The target is a putative pterin-4-alpha-carbinolamine dehydratase from Bacteroidota.

Target sequence: MTISALNTDRITNYKPKTKHPKTMWEEQDNQLIRTFSFADFSEAFAFMTRVALIAEKMDHHPWWSNVYNEVVIKLSTHDAGNKVTDKDHALAAEIDKLMSK

Starting minibinder sequence: QSKDFKFNVKIDGKEKEYSAVELLKAIIEYAKKQGEDLTLEKLLELVEKIMKENEPKEYEKFKEALKQ

Here is the predicted structure of the unmutated complex.
Amino acid sequence: MTISALNTDRITNYKPKTKHPKTMWEEQDNQLIRTFSFADFSEAFAFMTRVALIAEKMDHHPWWSNVYNEVVIKLSTHDAGNKVTDKDHALAAEIDKLMSK
Amino acid sequence: QSKDFKFNVKIDGKEKEYSAVELLKAIIEYAKKQGEDLTLEKLLELVEKIMKENEPKEYEKFKEALKQ
Repeated sequence: MTISALNTDRITNYKPKTKHPKTMWEEQDNQLIRTFSFADFSEAFAFMTRVALIAEKMDHHPWWSNVYNEVVIKLSTHDAGNKVTDKDHALAAEIDKLMSK
Repeated sequence: QSKDFKFNVKIDGKEKEYSAVELLKAIIEYAKKQGEDLTLEKLLELVEKIMKENEPKEYEKFKEALKQ
């Protein structure tokens, strides 16, 4: 290990990565877009149920669709001129936390 | 063969066929109109009741998915 690694030992209680090693959200057409795939509908629907509650608590709701085991989520902020804002990044981050379980 | 799950559910006196997205939206709007606190427990209670009555095979799998 290098000397620089010793200088960061105070970060050892920090969890530096999620179940998804890098973000899968893509920014296109003024939206954050991600497709989630699950083993079956029951797992997809459980995920959607949790997302729905998060969106209500944040008062920020996605555009989304579901076909069997797949969920497509699109995030943008209408009152900001249909652009990506910090609200969209915050909701994306909360959704990503569900996938780290 | 369609792999989309549909729910035939009576909400607020109206029986309709819902997709998963439509069902979640309708449950949330119903709970808000009734003045109910929308907690995870309340949302799960409503969804579980509907799943148990309409899709009992999927209900057990759904419950297990929520434990994770």

All structures and binding outcomes here are predicted by computation, and none has been measured.

## Round 1: Asp4→Ile

Binder Asp4 sits in a loop and only grazes target Asn66, Val67 and Tyr68. Asp4→Ile yields a binder predicted to grip about as firmly as the reference, meaning the best design so far, here the starting sequence. Ile4 rests against target Val67 and the binder shifts its position, but the added hydrophobic contact seems to bring no net gain. Asp4 stays.

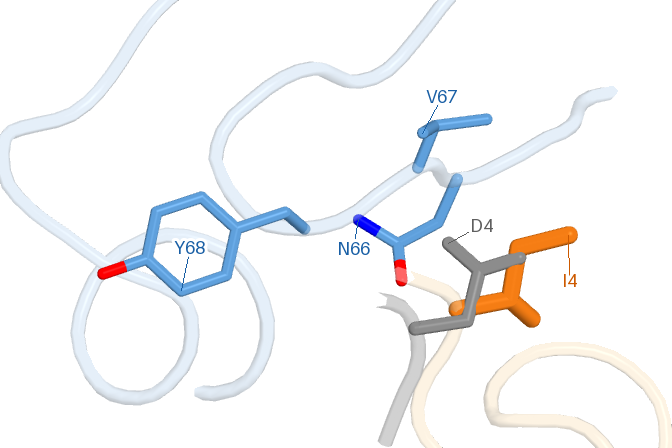
Asp4→Ile beside target Asn66, Val67 and Tyr68, with the old side chain gray, the new one orange and target residues blue. In every panel, a dashed line is a polar contact in that particular model; the text follows the consensus of the predictions, so the two can differ.

## Round 2: Leu66→Ile

In the binder's third helix, Leu66 lies against target Ala46 and makes a backbone hydrogen bond to Arg50. Predicted binding moves upward after Leu66→Ile, and this design becomes the reference.

Ile66 keeps both interactions. Elsewhere, binder Leu40 reaches target Arg50, while binder Val21 leaves target Met48. Isoleucine is as large as leucine but branches nearer the backbone, so the gain may come from a subtle change in how the helices settle.

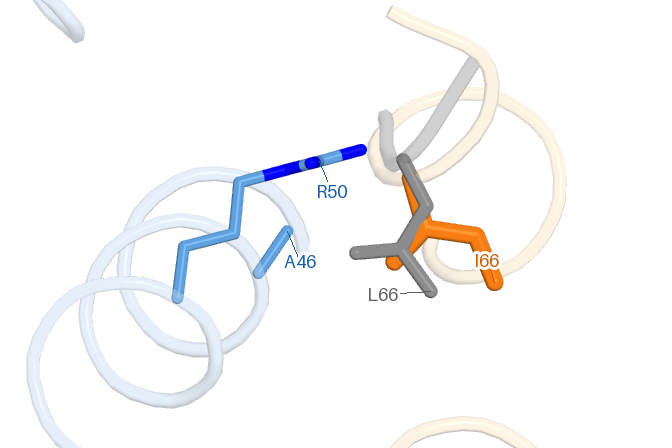
Leu66→Ile with target Ala46 and Arg50.

## Round 3: Ala20→Gly

Ala20, in the binder's first helix, nestles among target Phe41, Phe45 and Met48. The computed call for Ala20→Gly is weaker binding than the reference, so alanine stays.

Gly20 only brushes Phe45 and Met48. Binder Leu24 also loses target Trp64, and binder Lys3 replaces Phe5 against target Tyr68. Removing the methyl group probably leaves a hydrophobic gap, and glycine's flexibility may loosen the helix.

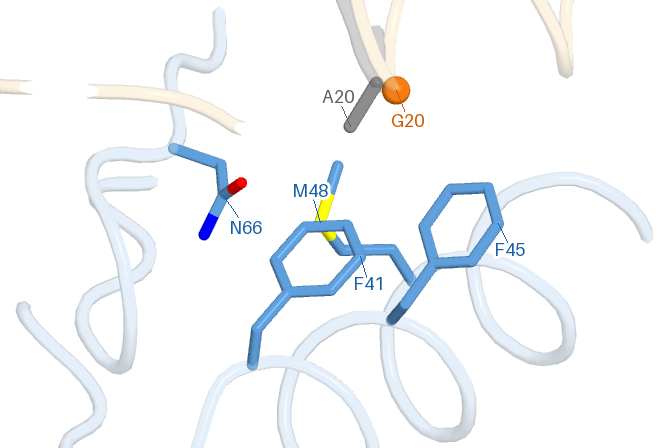
Ala20→Gly with target Phe41, Phe45, Met48 and Asn66.

## Round 4: Ile66→Glu

Binder Ile66 touches target Ala46 and hydrogen-bonds through its backbone to Arg50. Ile66→Glu is predicted to be detrimental to binding and is dropped. The backbone bond survives, but the Ala46 contact goes. A charged carboxylate is probably a poor substitute for a hydrocarbon beside alanine's methyl group, even with an arginine nearby.

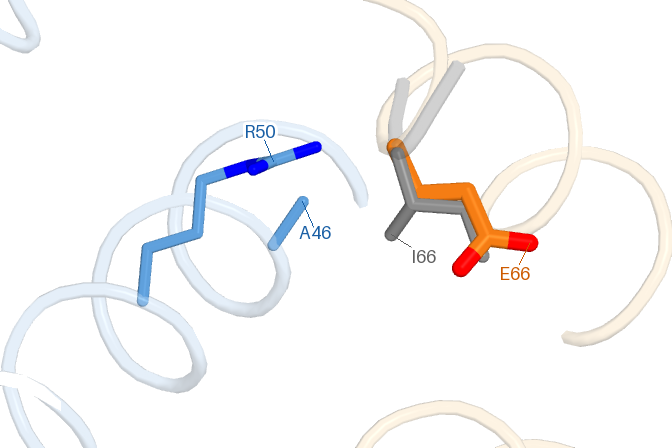
Ile66→Glu with target Ala46 and Arg50.

## Round 5: Leu24→Phe/Met51→Trp

Leu24, in the binder's first helix, is surrounded by target Phe45, Met48, Thr49, Ala52 and Trp64. Met51, in its second helix, also meets Phe45. Introducing Leu24→Phe/Met51→Trp sharply lowers predicted affinity, and the reference stands.

The binder can no longer be placed reliably on the target, so there are no new contacts to interpret. The larger aromatic side chains may overfill a closely fitted region, though neither can be blamed separately.

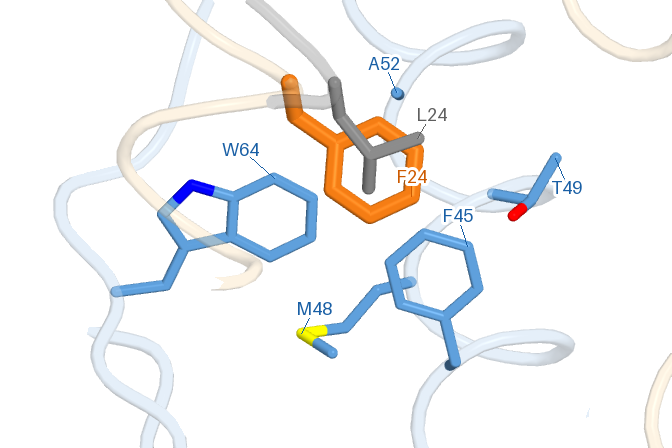
Leu24→Phe with target Phe45, Met48, Thr49, Ala52 and Trp64.

## Round 6: Glu58→His

Glu58, in the binder's third helix, hydrogen-bonds to target Ser42 through both backbone and side chain. Glu58→His weakens modelled affinity and is not kept. Only the backbone bond remains. Histidine may lack the reach or geometry to replace the carboxylate, although the loss of negative charge could also matter.

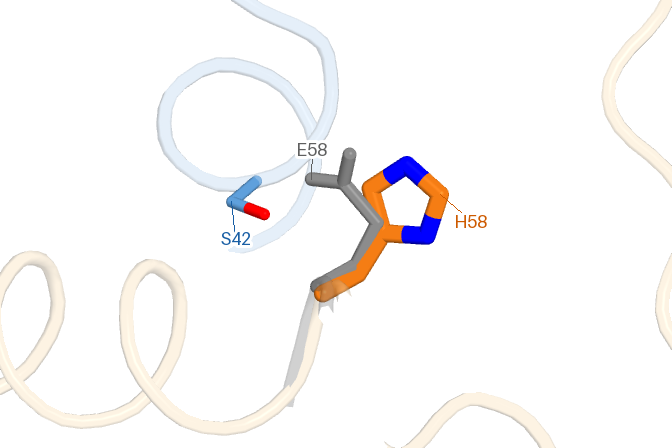
Glu58→His with target Ser42.

## Round 7: Val21→Pro/Ile66→Leu

Val21, in the binder's first helix, contacts target Trp64 and Ser65, while binder Ile66 engages target Ala46 and Arg50. Val21→Pro/Ile66→Leu yields a binder expected to grip less firmly than the reference, and the pair is set aside.

Pro21 keeps valine's partners and adds target Met48 and Asn66, and Leu66 retains isoleucine's contacts. However, binder Phe5 loses target Tyr68, and binder Leu40 loses target Arg50. Undoing round 2 plausibly accounts for the decline, leaving proline's own effect unresolved.

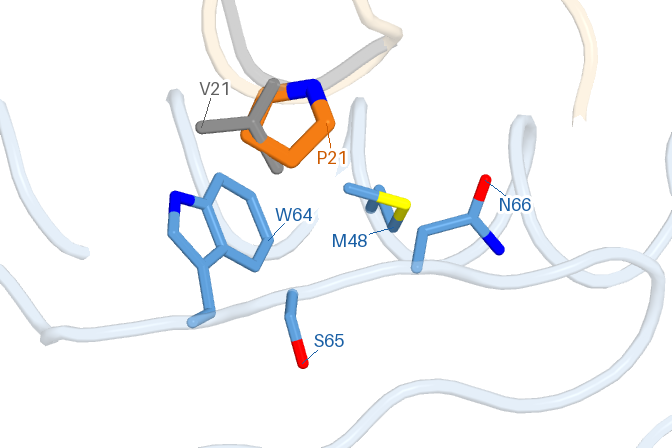
Val21→Pro with target Met48, Trp64, Ser65 and Asn66.

## Round 8: Asp4→Asn/Phe5→Met/Val21→Pro

In the binder's opening loop, Asp4 skims target Asn66, Val67 and Tyr68, and Phe5 leans on target Phe41 and Tyr68. Binder Val21 meets target Trp64 and Ser65. Per the model, binding moves upward after Asp4→Asn/Phe5→Met/Val21→Pro, and all three substitutions enter the reference.

Asn4 remains peripheral, Met5 keeps only Phe41, and Pro21 sits against target Met48 and Trp64. Binder Leu38 loses target Glu56. Proline is often comfortable near the start of a helix, and its ring may suit these hydrophobic partners. Yet it also appears in round 7, with the opposite outcome, so the credit belongs to the combination.

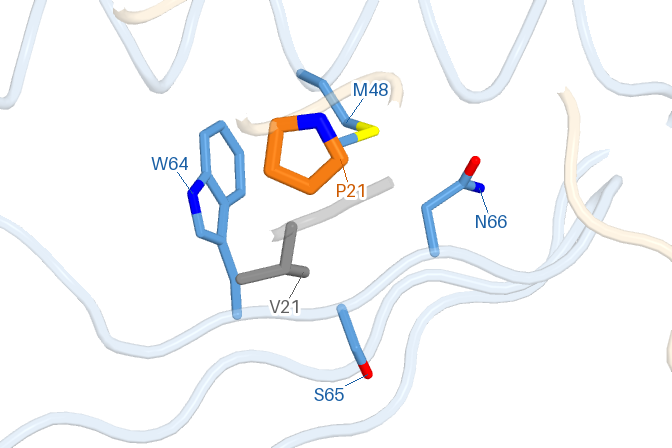
Val21→Pro beside target Met48, Trp64, Ser65 and Asn66.

## Round 9: Leu44→Ile/Glu55→Tyr

Leu44, in the binder's second helix, hardly reaches target Thr49, and binder Glu55 lies in a loop with no lasting target contact. The computed call for Leu44→Ile/Glu55→Tyr is improved binding, and both substitutions are carried forward.

Neither new residue holds a steady contact with the target. Elsewhere, binder Phe7 gains target Phe45 and binder Ile66 settles against target Thr49 and Arg50, while binder Glu58 loses its side-chain bond to target Ser42. That bond is apparently dispensable here. Direct contacts do not explain the gain, which may reflect an adjustment within the binder's fold.

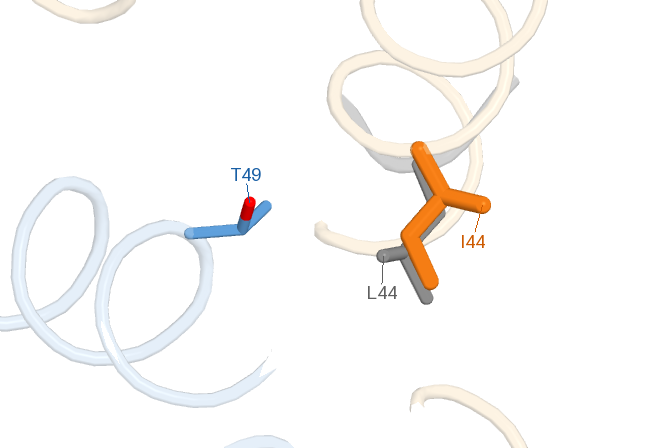
Leu44→Ile with target Thr49.

## Round 10: Lys3→Tyr/Val47→Phe/Glu58→Gly

The binder's loop residue Lys3 shares a backbone-to-backbone hydrogen bond with target Tyr68. Val47, in its second helix, touches target Phe45, and its Glu58 backbone bonds to target Ser42. Lys3→Tyr/Val47→Phe/Glu58→Gly is predicted to be severely detrimental and is discarded.

The binder shifts, leaving Tyr3 and Gly58 with only glancing contacts, although Phe47 still meets Phe45. Binder Phe7 loses Phe45, binder Lys32 no longer rests against target Glu56, and binder Leu38 trades target Leu53 for Glu56. Crowding at position 47 and a more flexible third helix could both contribute.

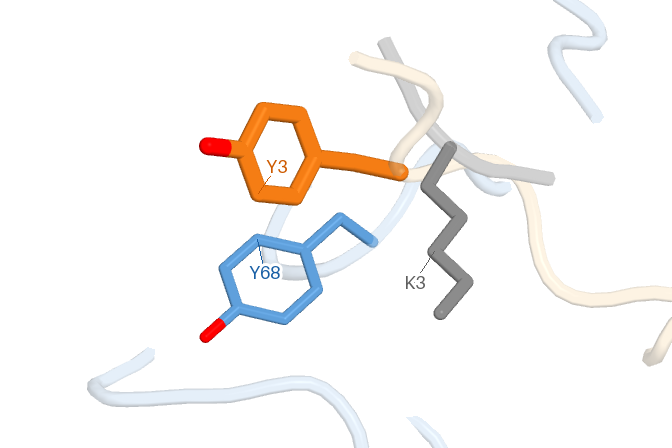
Lys3→Tyr with target Tyr68, the old binder overlaid on the new pose.

## Round 11: Pro21→Ser/Leu40→Phe/Glu41→Asp

Binder Pro21 contacts target Met48 and Trp64. In the binder's second helix, Leu40 lies against target Arg50 and Leu53, and Glu41 forms a salt bridge with target Arg10. Introducing Pro21→Ser/Leu40→Phe/Glu41→Asp lowers expected affinity, so the reference is unchanged.

Phe40 keeps leucine's partners, but Ser21 loses Met48 and Asp41 makes no stable target contact. Aspartate carries glutamate's charge on a shorter arm and may fall short of Arg10, while serine offers less hydrophobic surface than proline. Either loss could matter.

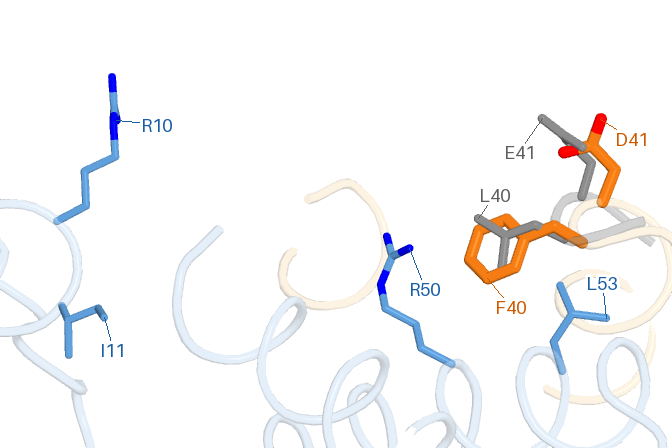
Leu40→Phe/Glu41→Asp with target Arg10, Ile11, Arg50 and Leu53.

## Round 12: Met5→Phe/Ile66→Leu

Binder Met5 touches target Phe41, and binder Ile66 now fits against target Ala46, Thr49 and Arg50. Met5→Phe/Ile66→Leu, which restores two starting residues, weakens predicted affinity and is not adopted.

Phe5 adds target Tyr68, and binder Phe62 gains target Ser42. Leu66 keeps the backbone bond to Arg50 but stops nestling against it, and the bridge from binder Glu41 to target Arg10 disappears. Together with rounds 2 and 7, this suggests a preference for isoleucine at position 66, though only round 2 isolates it.

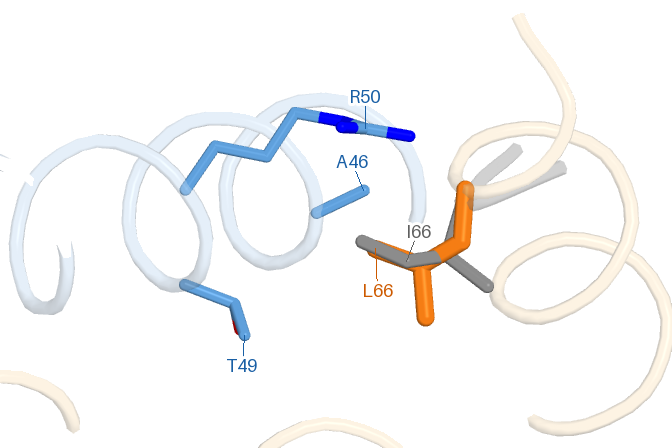
Ile66→Leu with target Ala46, Thr49 and Arg50.

## Round 13: Asn4→Tyr

Binder Asn4 makes only faint contact with target Asn66 and Val67. Asn4→Tyr yields a binder modelled to grip about as firmly as the reference, which keeps Asn4. Tyr4 lies against Val67, as isoleucine does in round 1. Covering this valine seems to earn little with either an aliphatic or an aromatic side chain.

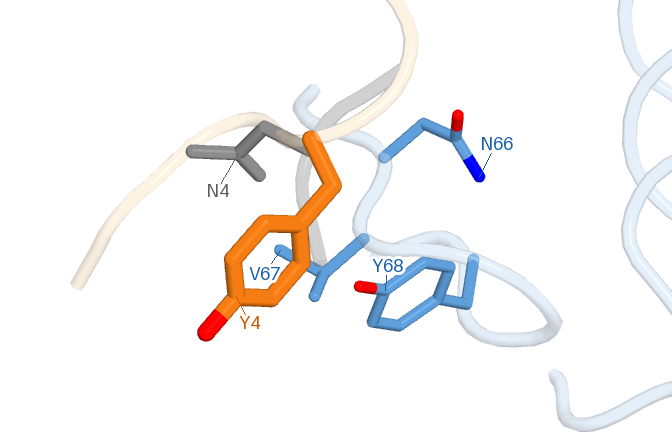
Asn4→Tyr with target Asn66, Val67 and Tyr68.

## Round 14: Ala65→Lys/Gln68→Lys

Ala65, in the binder's third helix, touches target Glu43, while the binder's terminal Gln68 grazes target Asn13, Tyr14 and Lys15. Computed binding moves downward after Ala65→Lys/Gln68→Lys, and neither substitution is kept.

Lys65 contacts Glu43 without forming a salt bridge, and Lys68 brushes target Arg50. Binder Leu40 loses Arg50 and binder Glu41 loses its bridge to target Arg10, although binder Leu38 and Lys61 gain contacts. Extra positive charge near the target's arginines may be unfavorable.

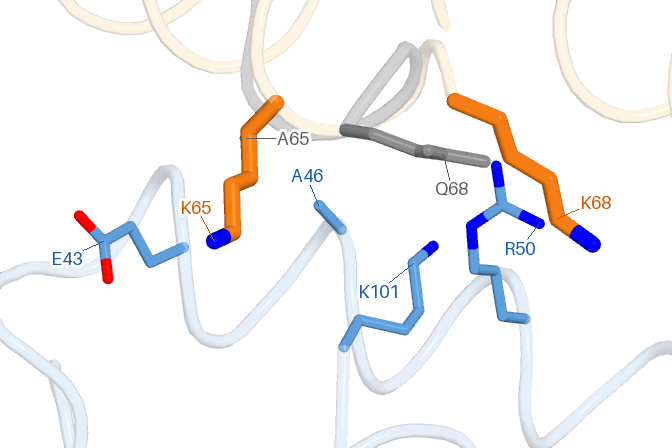
Ala65→Lys/Gln68→Lys with target Glu43, Ala46, Arg50 and Lys101, the old binder overlaid on the new pose.

## Round 15: Lys61→Arg

Lys61, in the binder's third helix, forms a salt bridge with target Asp40. The call for Lys61→Arg is essentially unchanged predicted binding, and lysine stays. Arg61 makes the same bridge, suggesting that either long, positively charged side chain serves here.

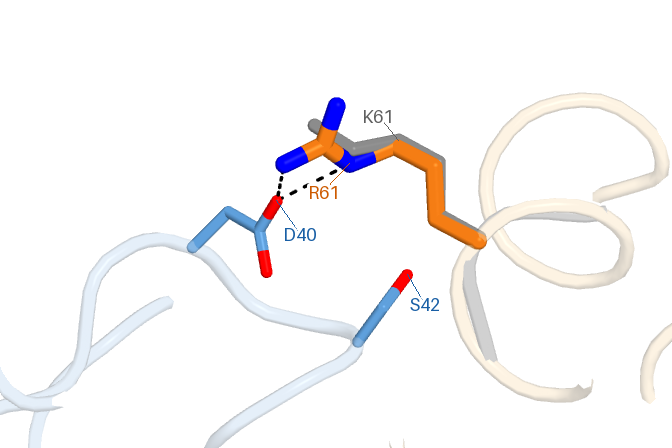
Lys61→Arg with target Asp40 and Ser42.

## Round 16: Ile28→Trp/Glu41→Trp

Ile28, in the binder's first helix, rests on target Ala52 and Glu56, while binder Glu41 pairs with target Arg10. Ile28→Trp/Glu41→Trp is predicted to be strongly detrimental, and the reference holds.

Trp28 keeps Glu56 but loses Ala52, and Trp41 finds no lasting partner. Binder Lys32 loses both its packing and its salt bridge with Glu56, and binder Leu38 leaves target Leu53. The large ring at position 28 may push its neighbors away, while tryptophan at 41 cannot form a salt bridge. Their separate costs are unknown.

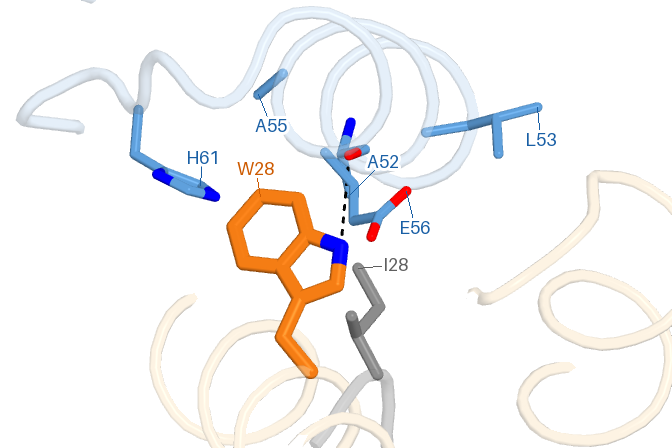
Ile28→Trp with target Ala52, Leu53, Ala55, Glu56 and His61.

## The resulting design

The best design overall is the reference from round 9, carrying Asp4→Asn/Phe5→Met/Val21→Pro/Leu44→Ile/Glu55→Tyr/Leu66→Ile. It is predicted to bind far better than the start, and its interface is modelled with confidence.

Final sequence: QSKNMKFNVKIDGKEKEYSAPELLKAIIEYAKKQGEDLTLEKLIELVEKIMKENYPKEYEKFKEAIKQ

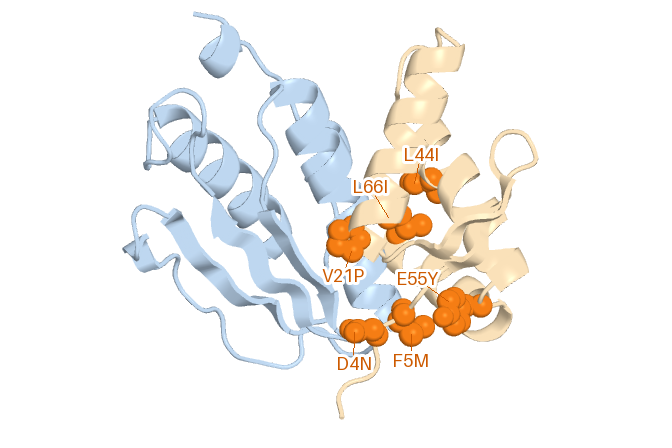
The final complex, with the target pale blue, the binder pale orange and side chains that differ from the start as orange spheres.

## What this target wants

The predictions favor closely fitted hydrophobic side chains along the target's helical face from Phe41 to Leu53 and at neighboring Trp64. Binder Ala20, Pro21, Leu24 and Ile28 cover much of this surface, supported by Met5, Phe7, Leu38, Leu40, Leu43, Val47, Met51 and Phe62. Single substitutions give the clearest preferences: alanine over glycine at binder position 20, and isoleucine over leucine or glutamate at 66.

Around this core, the favored design pairs binder Lys32 with target Glu56, binder Glu41 with target Arg10, and binder Lys61 with target Asp40, where arginine does about as well. Backbone hydrogen bonds join binder positions 3, 38, 58 and 66 to target Tyr68, Lys57, Ser42 and Arg50, respectively. Glutamate is preferred to histidine at binder position 58, while position 4 tolerates varied side chains. Ile44 and Tyr55 are favored as a pair, apparently indirectly.

The predictions argue against glycine in the contacting helices and the pair of added lysines at the binder's tail. Above all, they discourage bulky aromatics in place of the aliphatic core residues at binder positions 24, 28, 47 and 51. Every large drop in predicted binding includes such a substitution, though always alongside another change.